The target is a winged helix-turn-helix domain-containing protein from Actinomycetes, possibly a single domain of it: MLPENDDDDVGPHPDIRPGAPTPLYEQVADLIEARVRAGELKVESRLPAERDLRDYYGVAYVTIRRAMEILRERGTVQTVHGRGTFVVRMPRSK

The starting binder is a nanobody, numbered sequentially along its chain: QVQLVESGGGLVQVGGSLRLSCVVSGSSPRAPGIGWYRQAPGKRREMVADILNPDWISYAGSVKGRFTISRDNAKKTSYLQMNNVKPEDTGVYYCRLRSSSSYWGQGTQVTVSS

Folding the sequences together gives this model.
């Protein structure tokens, strides 16, 4: 049985800050780029599927889709139809 | 029904090691992320570590360098290797399966004694 504490905030991953002024989709994009900068996610590697990222971060699917749009606009990733989304460039330092 | 069962908890001396296991059983969702959380008496449950795949891992700052999370998808099991344990690591450790819904285990007690 779960503890008596109210865990109704089974919301997003702890790295996501819902109360911060930065929109959630931008936070997700920034976190993914941080992994690339840290070497945890290599250039030319494939990102997890969007459904997996949605469940991992605990955000709406549309939030993940918009995060991918942001990453594409920044030039960090490229989506290859039928093959997924890949890191194509080291992101700028934040 | 999806069930998560933690095991491996117990009494461990300061500086010692302990390995926790979390077995996922029942009608499993996709292989989503698995996380370990802990709750000390009188405190809120806090994330300790989580893993989506071997290249997608996060740790709380307080355990980084001391704890290692892993998973074996064939066995539907996650492991939390706890090394160099400290008194502040005392608490009930829970695993969590992040899917379209969130699933929790019942927890395993870890007690660090001097």
């Amino acid at each position: 049985m779960l503890p008596e504490n109210d865990d109704d905030d089974v919301g997003p991953h702890p790295d996501i800050r819902p109360g911060a002024p930065t929109p959630l989709y931008e936070q997700v994009a920034d976190l993914i780029e941080a992994r690339v900068r840290a070497g945890e996610l290599k250039v030319e590697s494939r990102l997890p599927a969007e459904r997996d990222l949605r469940d991992y971060y605990g955000v709406a699917y549309v939030t993940i889709r918009r995060a991918m749009e942001i990453l594409r606009e920044r030039g960090t990733v490229q989506t290859v139809h039928g093959r997924g989304t890949f890191v194509v460039r080291m992101p700028r330092s934040k | 029904q999806v069930q998560l069962v933690e095991s491996g908890g117990g009494l461990v001396q300061v500086g010692g090691s302990l390995r926790l296991s979390c077995v996922v059983s029942g009608s499993s969702p996709r292989a989503p992320g698995i996380g370990w959380y802990r709750q000390a008496p009188g405190k809120r449950r806090e994330m300790v570590a989580d893993i989506l795949n071997p290249d997608w891992i996060s740790y709380a700052g307080s355990v980084k360098g001391r704890f290692t999370i892993s998973r074996d998808n064939a066995k539907k099991t996650s492991y939390l290797q706890m090394n160099n344990v400290k008194p502040e690591d005392t608490g009930v450790y829970y695993c969590r399966l992040r899917s379209s819904s969130s699933y929790w285990g019942q927890g395993t007690q870890v007690t660090v004694s001097s």

Every structure and every effect on binding below is a computational model's best guess, and none has been measured.

Problem: Does Ser58Gln/Arg96Val favour or disfavour binding to the target?

Solution: It is predicted to favour binding, and the pair becomes the running best. In CDR2, Ser58 hydrogen-bonds to the target's Arg35 and Tyr56; the longer glutamine keeps those bonds and also reaches Asp15. In CDR3, Val96 gives up arginine's faint contact with the target. Elsewhere, binder Lys64 gains a salt bridge to target Glu40, while binder Trp56 and Arg98 lose contact with target Ile32 and Asp55, respectively. The added polar contacts may explain the gain, though neither replacement is tested alone.

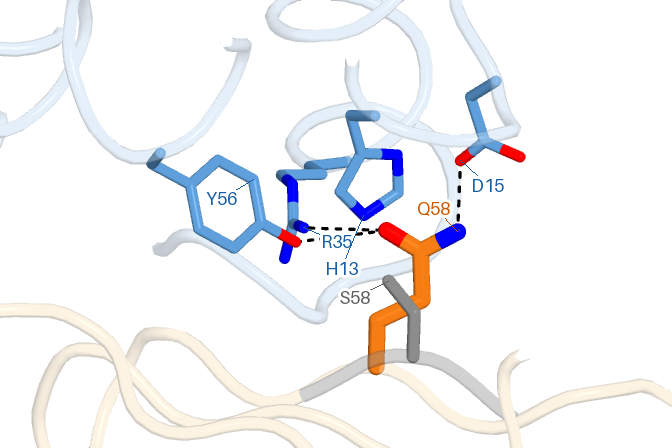
Ser58Gln near the target's His13, Asp15, Arg35 and Tyr56, with the old side chain gray, the new one orange and target residues blue. Each close-up shows one of several predicted models, with close polar atoms joined by dashes; a bond that most other predictions lack is treated as absent in the text.

Problem: Is Trp56Phe/Ser99Gln a good idea or a bad one for binding?

Solution: A bad idea, as predicted affinity drops. The binder's Trp56, in CDR2, nestles among the target's Arg35, Leu41, Pro48, Leu53, Tyr56 and Tyr57. Phenylalanine keeps most of these but loses Leu41, suggesting that this largely hydrophobic pocket suits the bigger ring system. CDR3 position 99 only grazes target Asp55 either way.

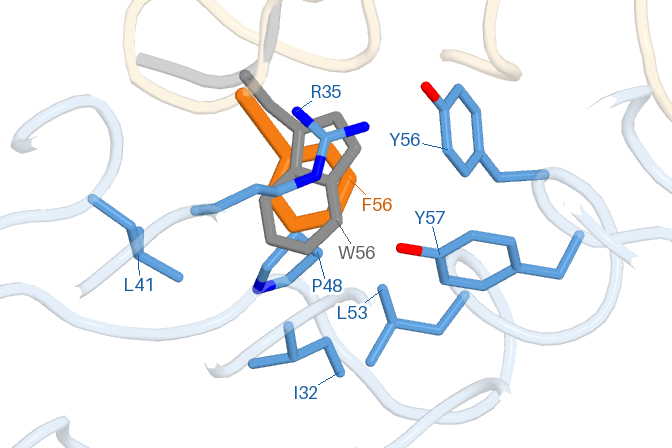
Trp56Phe among the target's Arg35, Leu41, Pro48, Leu53, Tyr56 and Tyr57.

Problem: Does the Asp50Trp/Gln58Asn variant improve binding?

Solution: No, it is a large predicted regression. The binder's Asp50, in CDR2, hydrogen-bonds to the target's His13 and Tyr56. Tryptophan still touches Tyr56 but makes neither bond. The shorter Asn58 bonds to His13 in place of Asp15, Arg35 and Tyr56, so both replacements dismantle parts of the same polar network.

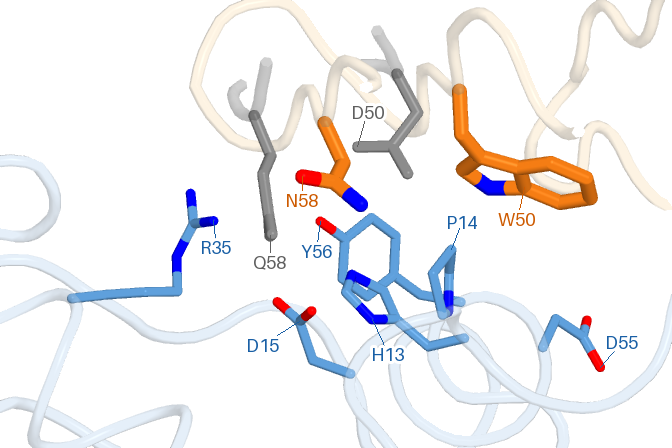
Gln58Asn and Asp50Trp beside the target's His13, Asp15, Arg35 and Tyr56.

Problem: Could you say whether Asp50Val/Trp56Val is a favourable change?

Solution: It is predicted to be highly unfavourable, and the binder cannot be placed reliably on the target. Valine can neither supply Asp50's hydrogen bonds nor fill the space Trp56 occupied, and either loss could be responsible.

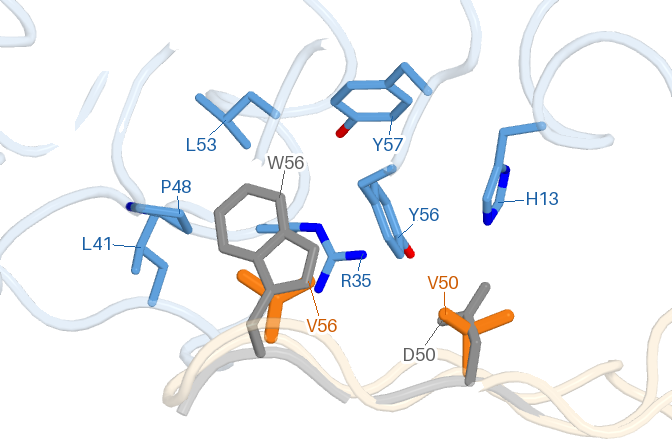
Trp56Val and Asp50Val laid onto the earlier design's pose, near the target's His13, Leu41, Pro48 and Tyr56.

Problem: Were the binder to carry Arg30His/Arg98Leu/Ser100Asn, how would it fare against the running best?

Solution: Worse, the model predicts. Arg30, in CDR1, forms salt bridges with Asp52 and Asp55 on a target helix, despite the like charges of Arg51 and Arg54 nearby. Histidine, shorter and mostly neutral, keeps only the contact with Arg51. In CDR3, Leu98 loses arginine's hold on target Val10 and the Gly11 backbone, and Asn100 merely brushes the helix. Binder Gln58 also loses its bond to target Arg35.

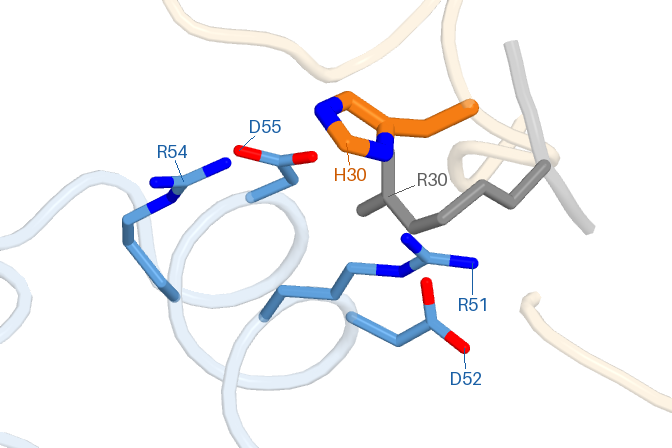
Arg30His facing the target's Arg51, Asp52, Arg54 and Asp55.

Problem: Would Arg30Asp/Gln58Tyr be a step backward for this binder?

Solution: Yes, predicted binding worsens. Asp30 makes no lasting contact, plausibly because the target aspartates that attracted arginine now repel it. Tyr58 lies against the target's His13, Pro14 and Asp15 but forfeits glutamine's hydrogen bonds. The binder's Asp50 bonds and Lys64 salt bridge disappear too, and a new bond from its Arg98 to the target's Asp55 backbone apparently cannot compensate.

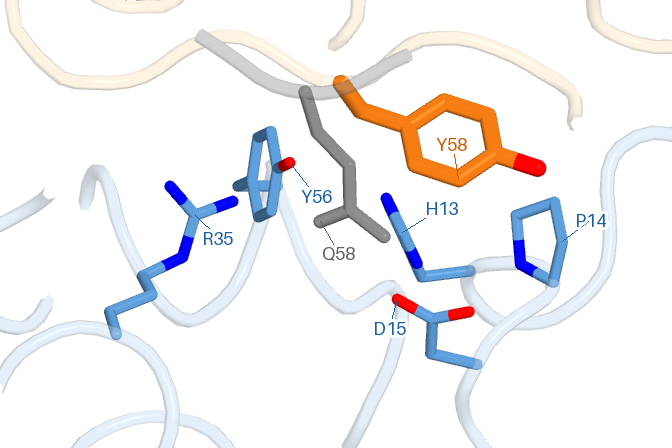
Gln58Tyr beside the target's His13, Pro14, Asp15, Arg35 and Tyr56.

Problem: Does Asp50Arg/Ser102Thr help or hinder binding?

Solution: It is predicted to hinder binding severely. Arg50 bonds to the target backbone at Gly11 and Tyr56, the link to His13 is gone, and the binder shifts its pose. A long, positive side chain seems a poor fit where a short acid sat. In CDR3, Thr102 loses serine's glancing contact with target Asp9 and Val10.

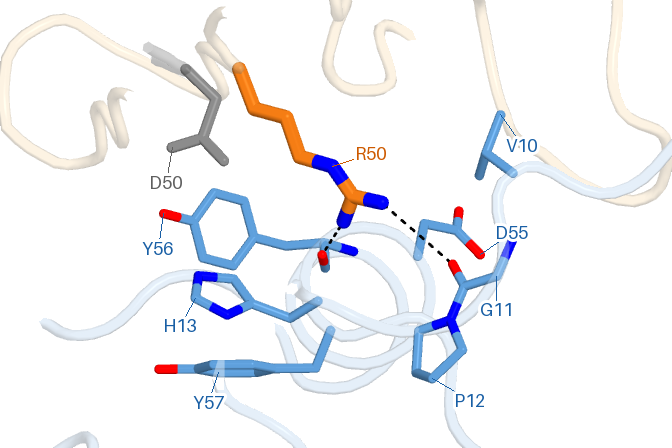
Asp50Arg near the target's Gly11, His13 and Tyr56.

Problem: Leu52Ile/Ser99Leu: good idea or bad idea?

Solution: A good idea: predicted affinity rises, and this becomes the running best. In CDR2, Ile52 keeps leucine's contacts with target Pro48 and Tyr56 but lets go of Asp52. Leu99, like serine, only skims target Asp55. The new contacts arise elsewhere, with binder Pro32 meeting target Asp52 and binder Trp56 regaining target Ile32. Isoleucine's branching may help its neighbours settle, but the credit belongs to the pair.

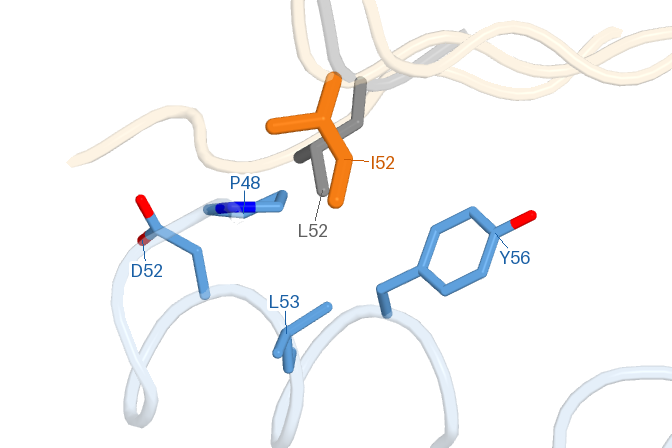
Leu52Ile next to the target's Pro48, Asp52, Leu53 and Tyr56.

Problem: Is the Asp55Gly/Ser102Gln variant an improvement?

Solution: No, predicted binding is neither better nor worse, so the running best stays. The binder's own position 55, in CDR2, hardly meets target Glu40 and Leu41 as either residue. Gln102 keeps serine's contact with target Val10 and adds a hydrogen bond to the Gly11 backbone, while binder Trp56 loses target Ile32. These small changes may cancel out.

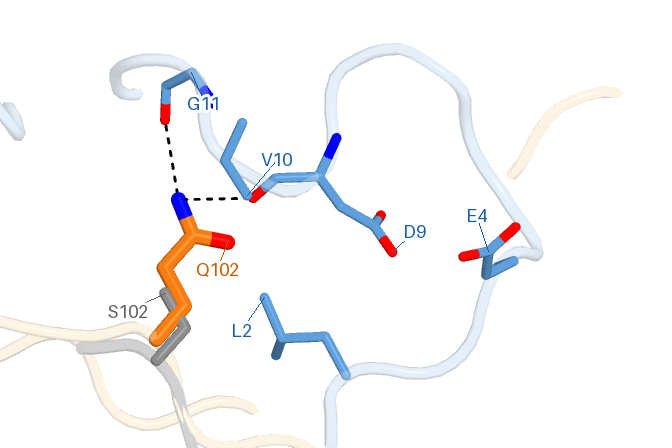
Ser102Gln near the target's Asp9, Val10 and Gly11.

Problem: Is Arg30Gln/Pro32Asn/Trp56Met a favourable change?

Solution: No, the prediction is strongly unfavourable, with no trustworthy binding arrangement. Glutamine removes the charge behind Arg30's salt bridges, asparagine replaces the CDR1 proline resting against target Asp52 and Asp55, and flexible methionine lacks Trp56's broad, flat face. Their separate costs are unknown.

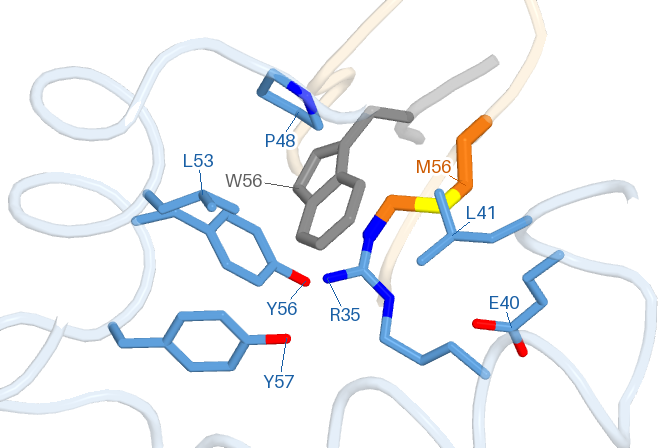
Trp56Met among the target's Arg35, Leu41, Pro48, Leu53, Tyr56 and Tyr57.

Problem: How would a binder carrying Arg30Asn/Ser101Ile compare with the running best?

Solution: It is expected to fare far worse. Neither new side chain holds on to the target. Ser101, in CDR3, had only a fleeting contact with target Glu4, so losing Arg30's salt bridges to target Asp52 and Asp55 is the likelier cause.

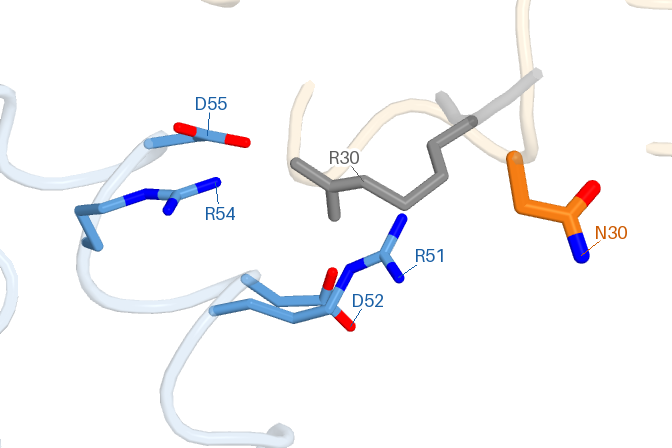
Arg30Asn opposite the target's Arg51, Asp52, Arg54 and Asp55.

Problem: Would Pro32His/Ile57Thr/Ser102Arg set this binder back?

Solution: Yes, computed binding weakens. His32 loses proline's snug fit against target Asp52 and Asp55, and binder Trp104 loses target Val10. Yet Thr57, in CDR2, gains a backbone hydrogen bond to target Arg35, and Arg102 trades Val10 for bonds to the target backbone at Asp9 and Gly11. The lost packing may matter more, but the contacts do not clearly explain the drop.

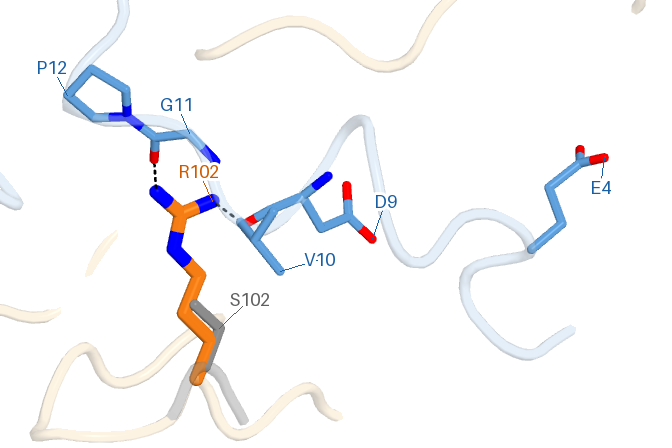
Ser102Arg alongside the target's Asp9, Val10 and Gly11.

Problem: Does Ile52Val/Trp56Asp/Arg98Tyr favour or disfavour binding?

Solution: It heavily disfavours predicted binding, and the model cannot settle on a complex. Asp56 would put a small, charged group in the greasy pocket tryptophan filled, while Val52 offers less surface to target Pro48 and Tyr56. Tyr98 replaces an arginine that by now only brushes the target, and its own effect cannot be read here.

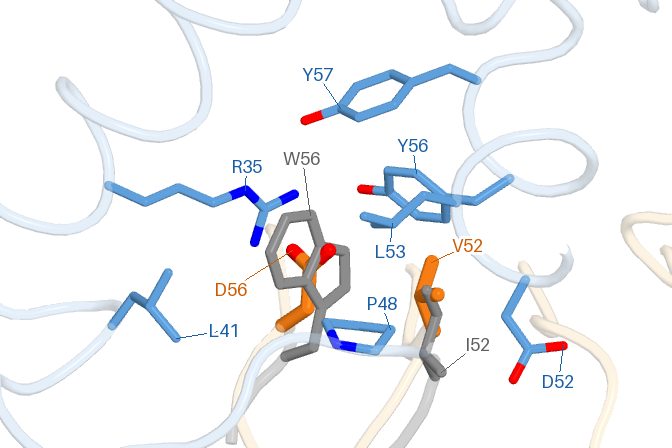
Trp56Asp and Ile52Val laid onto the earlier design's pose, near the target's Leu41, Pro48, Leu53 and Tyr56.

Problem: Is Arg30Ile/Leu99Arg a good or a bad idea for binding?

Solution: A bad one, with predicted binding falling. Ile30 cannot form salt bridges and only grazes target Arg51. Arg99 stays as loosely associated with target Asp55 as leucine was, so an arginine there does not restore the lost charge pairing. Binder Trp104 picks up target Pro3, apparently to little benefit.

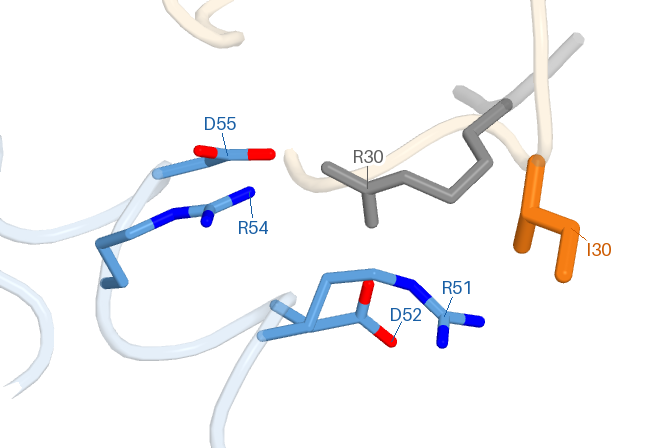
Arg30Ile near the target's Arg51, Asp52, Arg54 and Asp55.

Problem: Does the Asp50Glu/Ile52Leu variant represent an improvement?

Solution: No, the model predicts a large regression. Glu50 keeps the charge and the bond to target His13 but loses the bond to target Tyr56, which binder Gln58 picks up. Leu52 keeps isoleucine's partners, while binder Trp56 and Ser102 lose target Ile32 and Val10. Since leucine served in earlier designs, the size of the drop suggests that side-chain length matters at position 50, though undoing Leu52Ile may contribute.

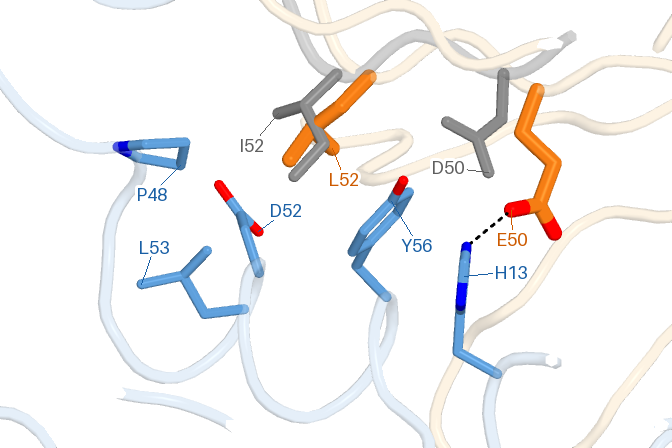
Ile52Leu and Asp50Glu beside the target's His13, Pro48 and Tyr56.

Problem: Would you call Arg30Asp/Arg98Ser favourable for binding?

Solution: No, it is computed to be very unfavourable, and the binder's placement becomes uncertain. Asp30 again brings a negative charge toward the target's Asp52 and Asp55. Ser98 also removes a long side chain lying loosely along target residues Val10 to Pro14, which may deepen the loss.

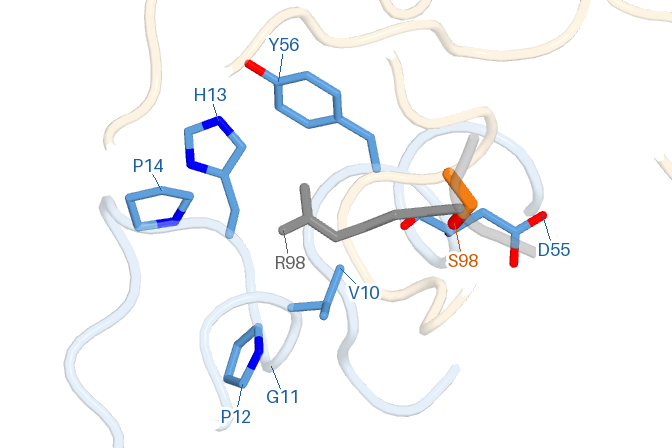
Arg98Ser laid onto the earlier design's pose, near the target's Val10, Gly11, His13, Asp55 and Tyr56.

Problem: With Ile52Glu/Leu99Gln/Ser102Leu, how would the binder fare?

Solution: Far worse than the running best, in a prediction that yields no dependable pose. Glu52 is the main suspect, since it puts a charge against the rings of target Pro48 and Tyr56, close to the acidic Asp52. The two CDR3 replacements affect more peripheral contacts but cannot be ruled out.

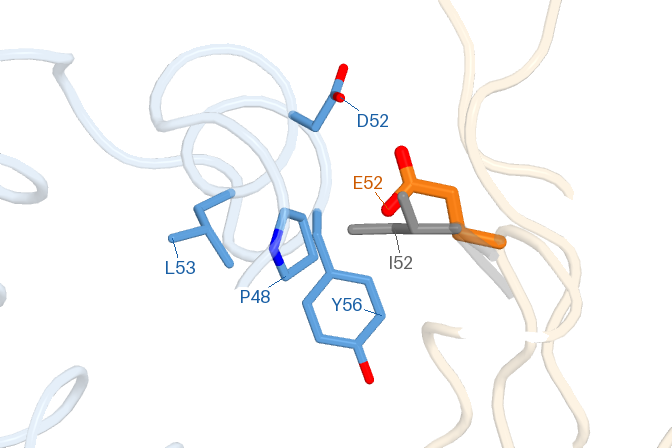
Ile52Glu near the target's Pro48, Asp52, Leu53 and Tyr56.

Problem: Would Trp56Phe/Gln58Ser be a step backward?

Solution: Yes, predicted binding worsens sharply. Phe56 misses the target's Ile32 and Leu41, again appearing too small for the pocket. Ser58 bonds to target Arg35 and Tyr56 but cannot reach Asp15 as glutamine does. Binder Ile57 gains a backbone bond to target Arg35, which seems little compensation.

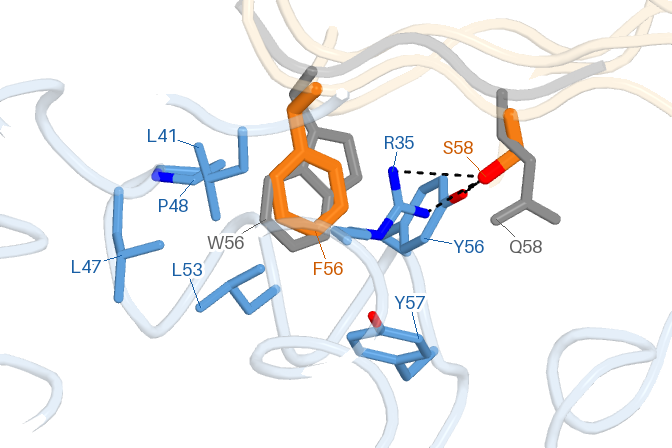
Trp56Phe and Gln58Ser among the target's Arg35, Leu41, Pro48 and Tyr56.

Problem: Does Arg98Tyr/Ser100Tyr/Ser101Arg work for or against binding?

Solution: It is predicted to work for binding, and all three replacements are kept. Tyr98 turns arginine's loose contacts into firm ones with target His13 and Tyr56. Where Ser100 had no stable partner, Tyr100 lies against target Arg54, Asp55, Gly58 and Val59 and makes a backbone-to-backbone hydrogen bond with Asp55. Arg101 has no lasting contact. Binder Gln58 switches a hydrogen bond from target Arg35 to Tyr56, and binder Ser102 and Trp104 release target Val10. The two rings probably drive the gain, which suggests that Tyr98's earlier poor showing came from its companion replacements.

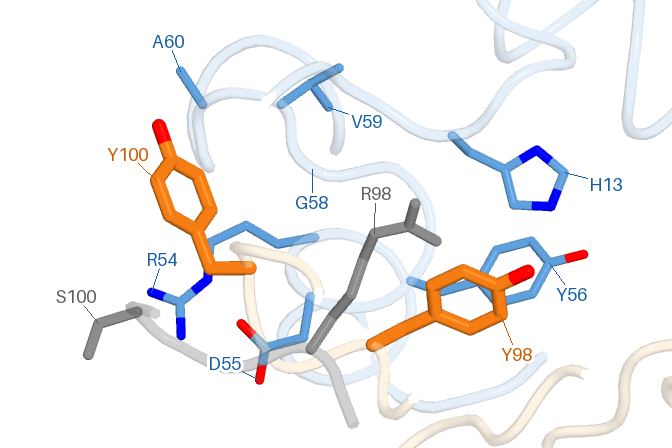
Arg98Tyr and Ser100Tyr by the target's His13, Arg54, Asp55, Tyr56, Gly58 and Val59.

The best design overall carries Leu52Ile/Ser58Gln/Arg96Val/Arg98Tyr/Ser99Leu/Ser100Tyr/Ser101Arg. It is predicted to bind far better than the starting nanobody, with a confidently modelled interface.

Its sequence is: QVQLVESGGGLVQVGGSLRLSCVVSGSSPRAPGIGWYRQAPGKRREMVADIINPDWIQYAGSVKGRFTISRDNAKKTSYLQMNNVKPEDTGVYYCVLYLYRSYWGQGTQVTVSS

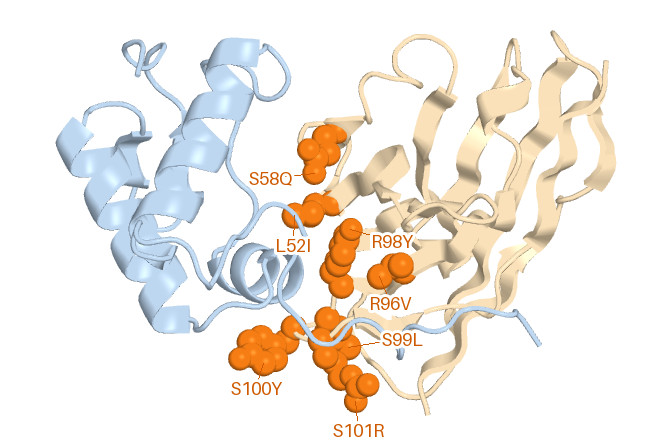
The final complex, with the target pale blue, the binder pale orange and side chains that differ from the start shown as orange spheres.

The predictions favour a binder that surrounds the target helix running from Arg51 to Tyr57, especially its Tyr56. On the binder, position 56 calls for tryptophan to fill the pocket lined by the target's Ile32, Leu41, Pro48 and Leu53, with a hydrophobic neighbour such as isoleucine at 52. Position 30 calls for arginine to pair with target Asp52 and Asp55, with proline beside it at 32. A short acid, aspartate, at 50 bonds to target His13 and Tyr56, and glutamine at 58 reaches target Asp15. In CDR3, the predictions favour tyrosines at 98 and 100, covering target His13 and the end of the helix.

The changes to avoid are a smaller side chain at binder position 56, a charge at 52, a neutral or acidic residue at 30, and any of the tested substitutes for Asp50, even glutamate. Extra hydrogen bonds from position 102 to the target's N-terminal loop bring no predicted gain in the combinations tried. Because replacements always come in groups, these preferences are inferences, firmest at positions 30, 50 and 56, where the pattern repeats.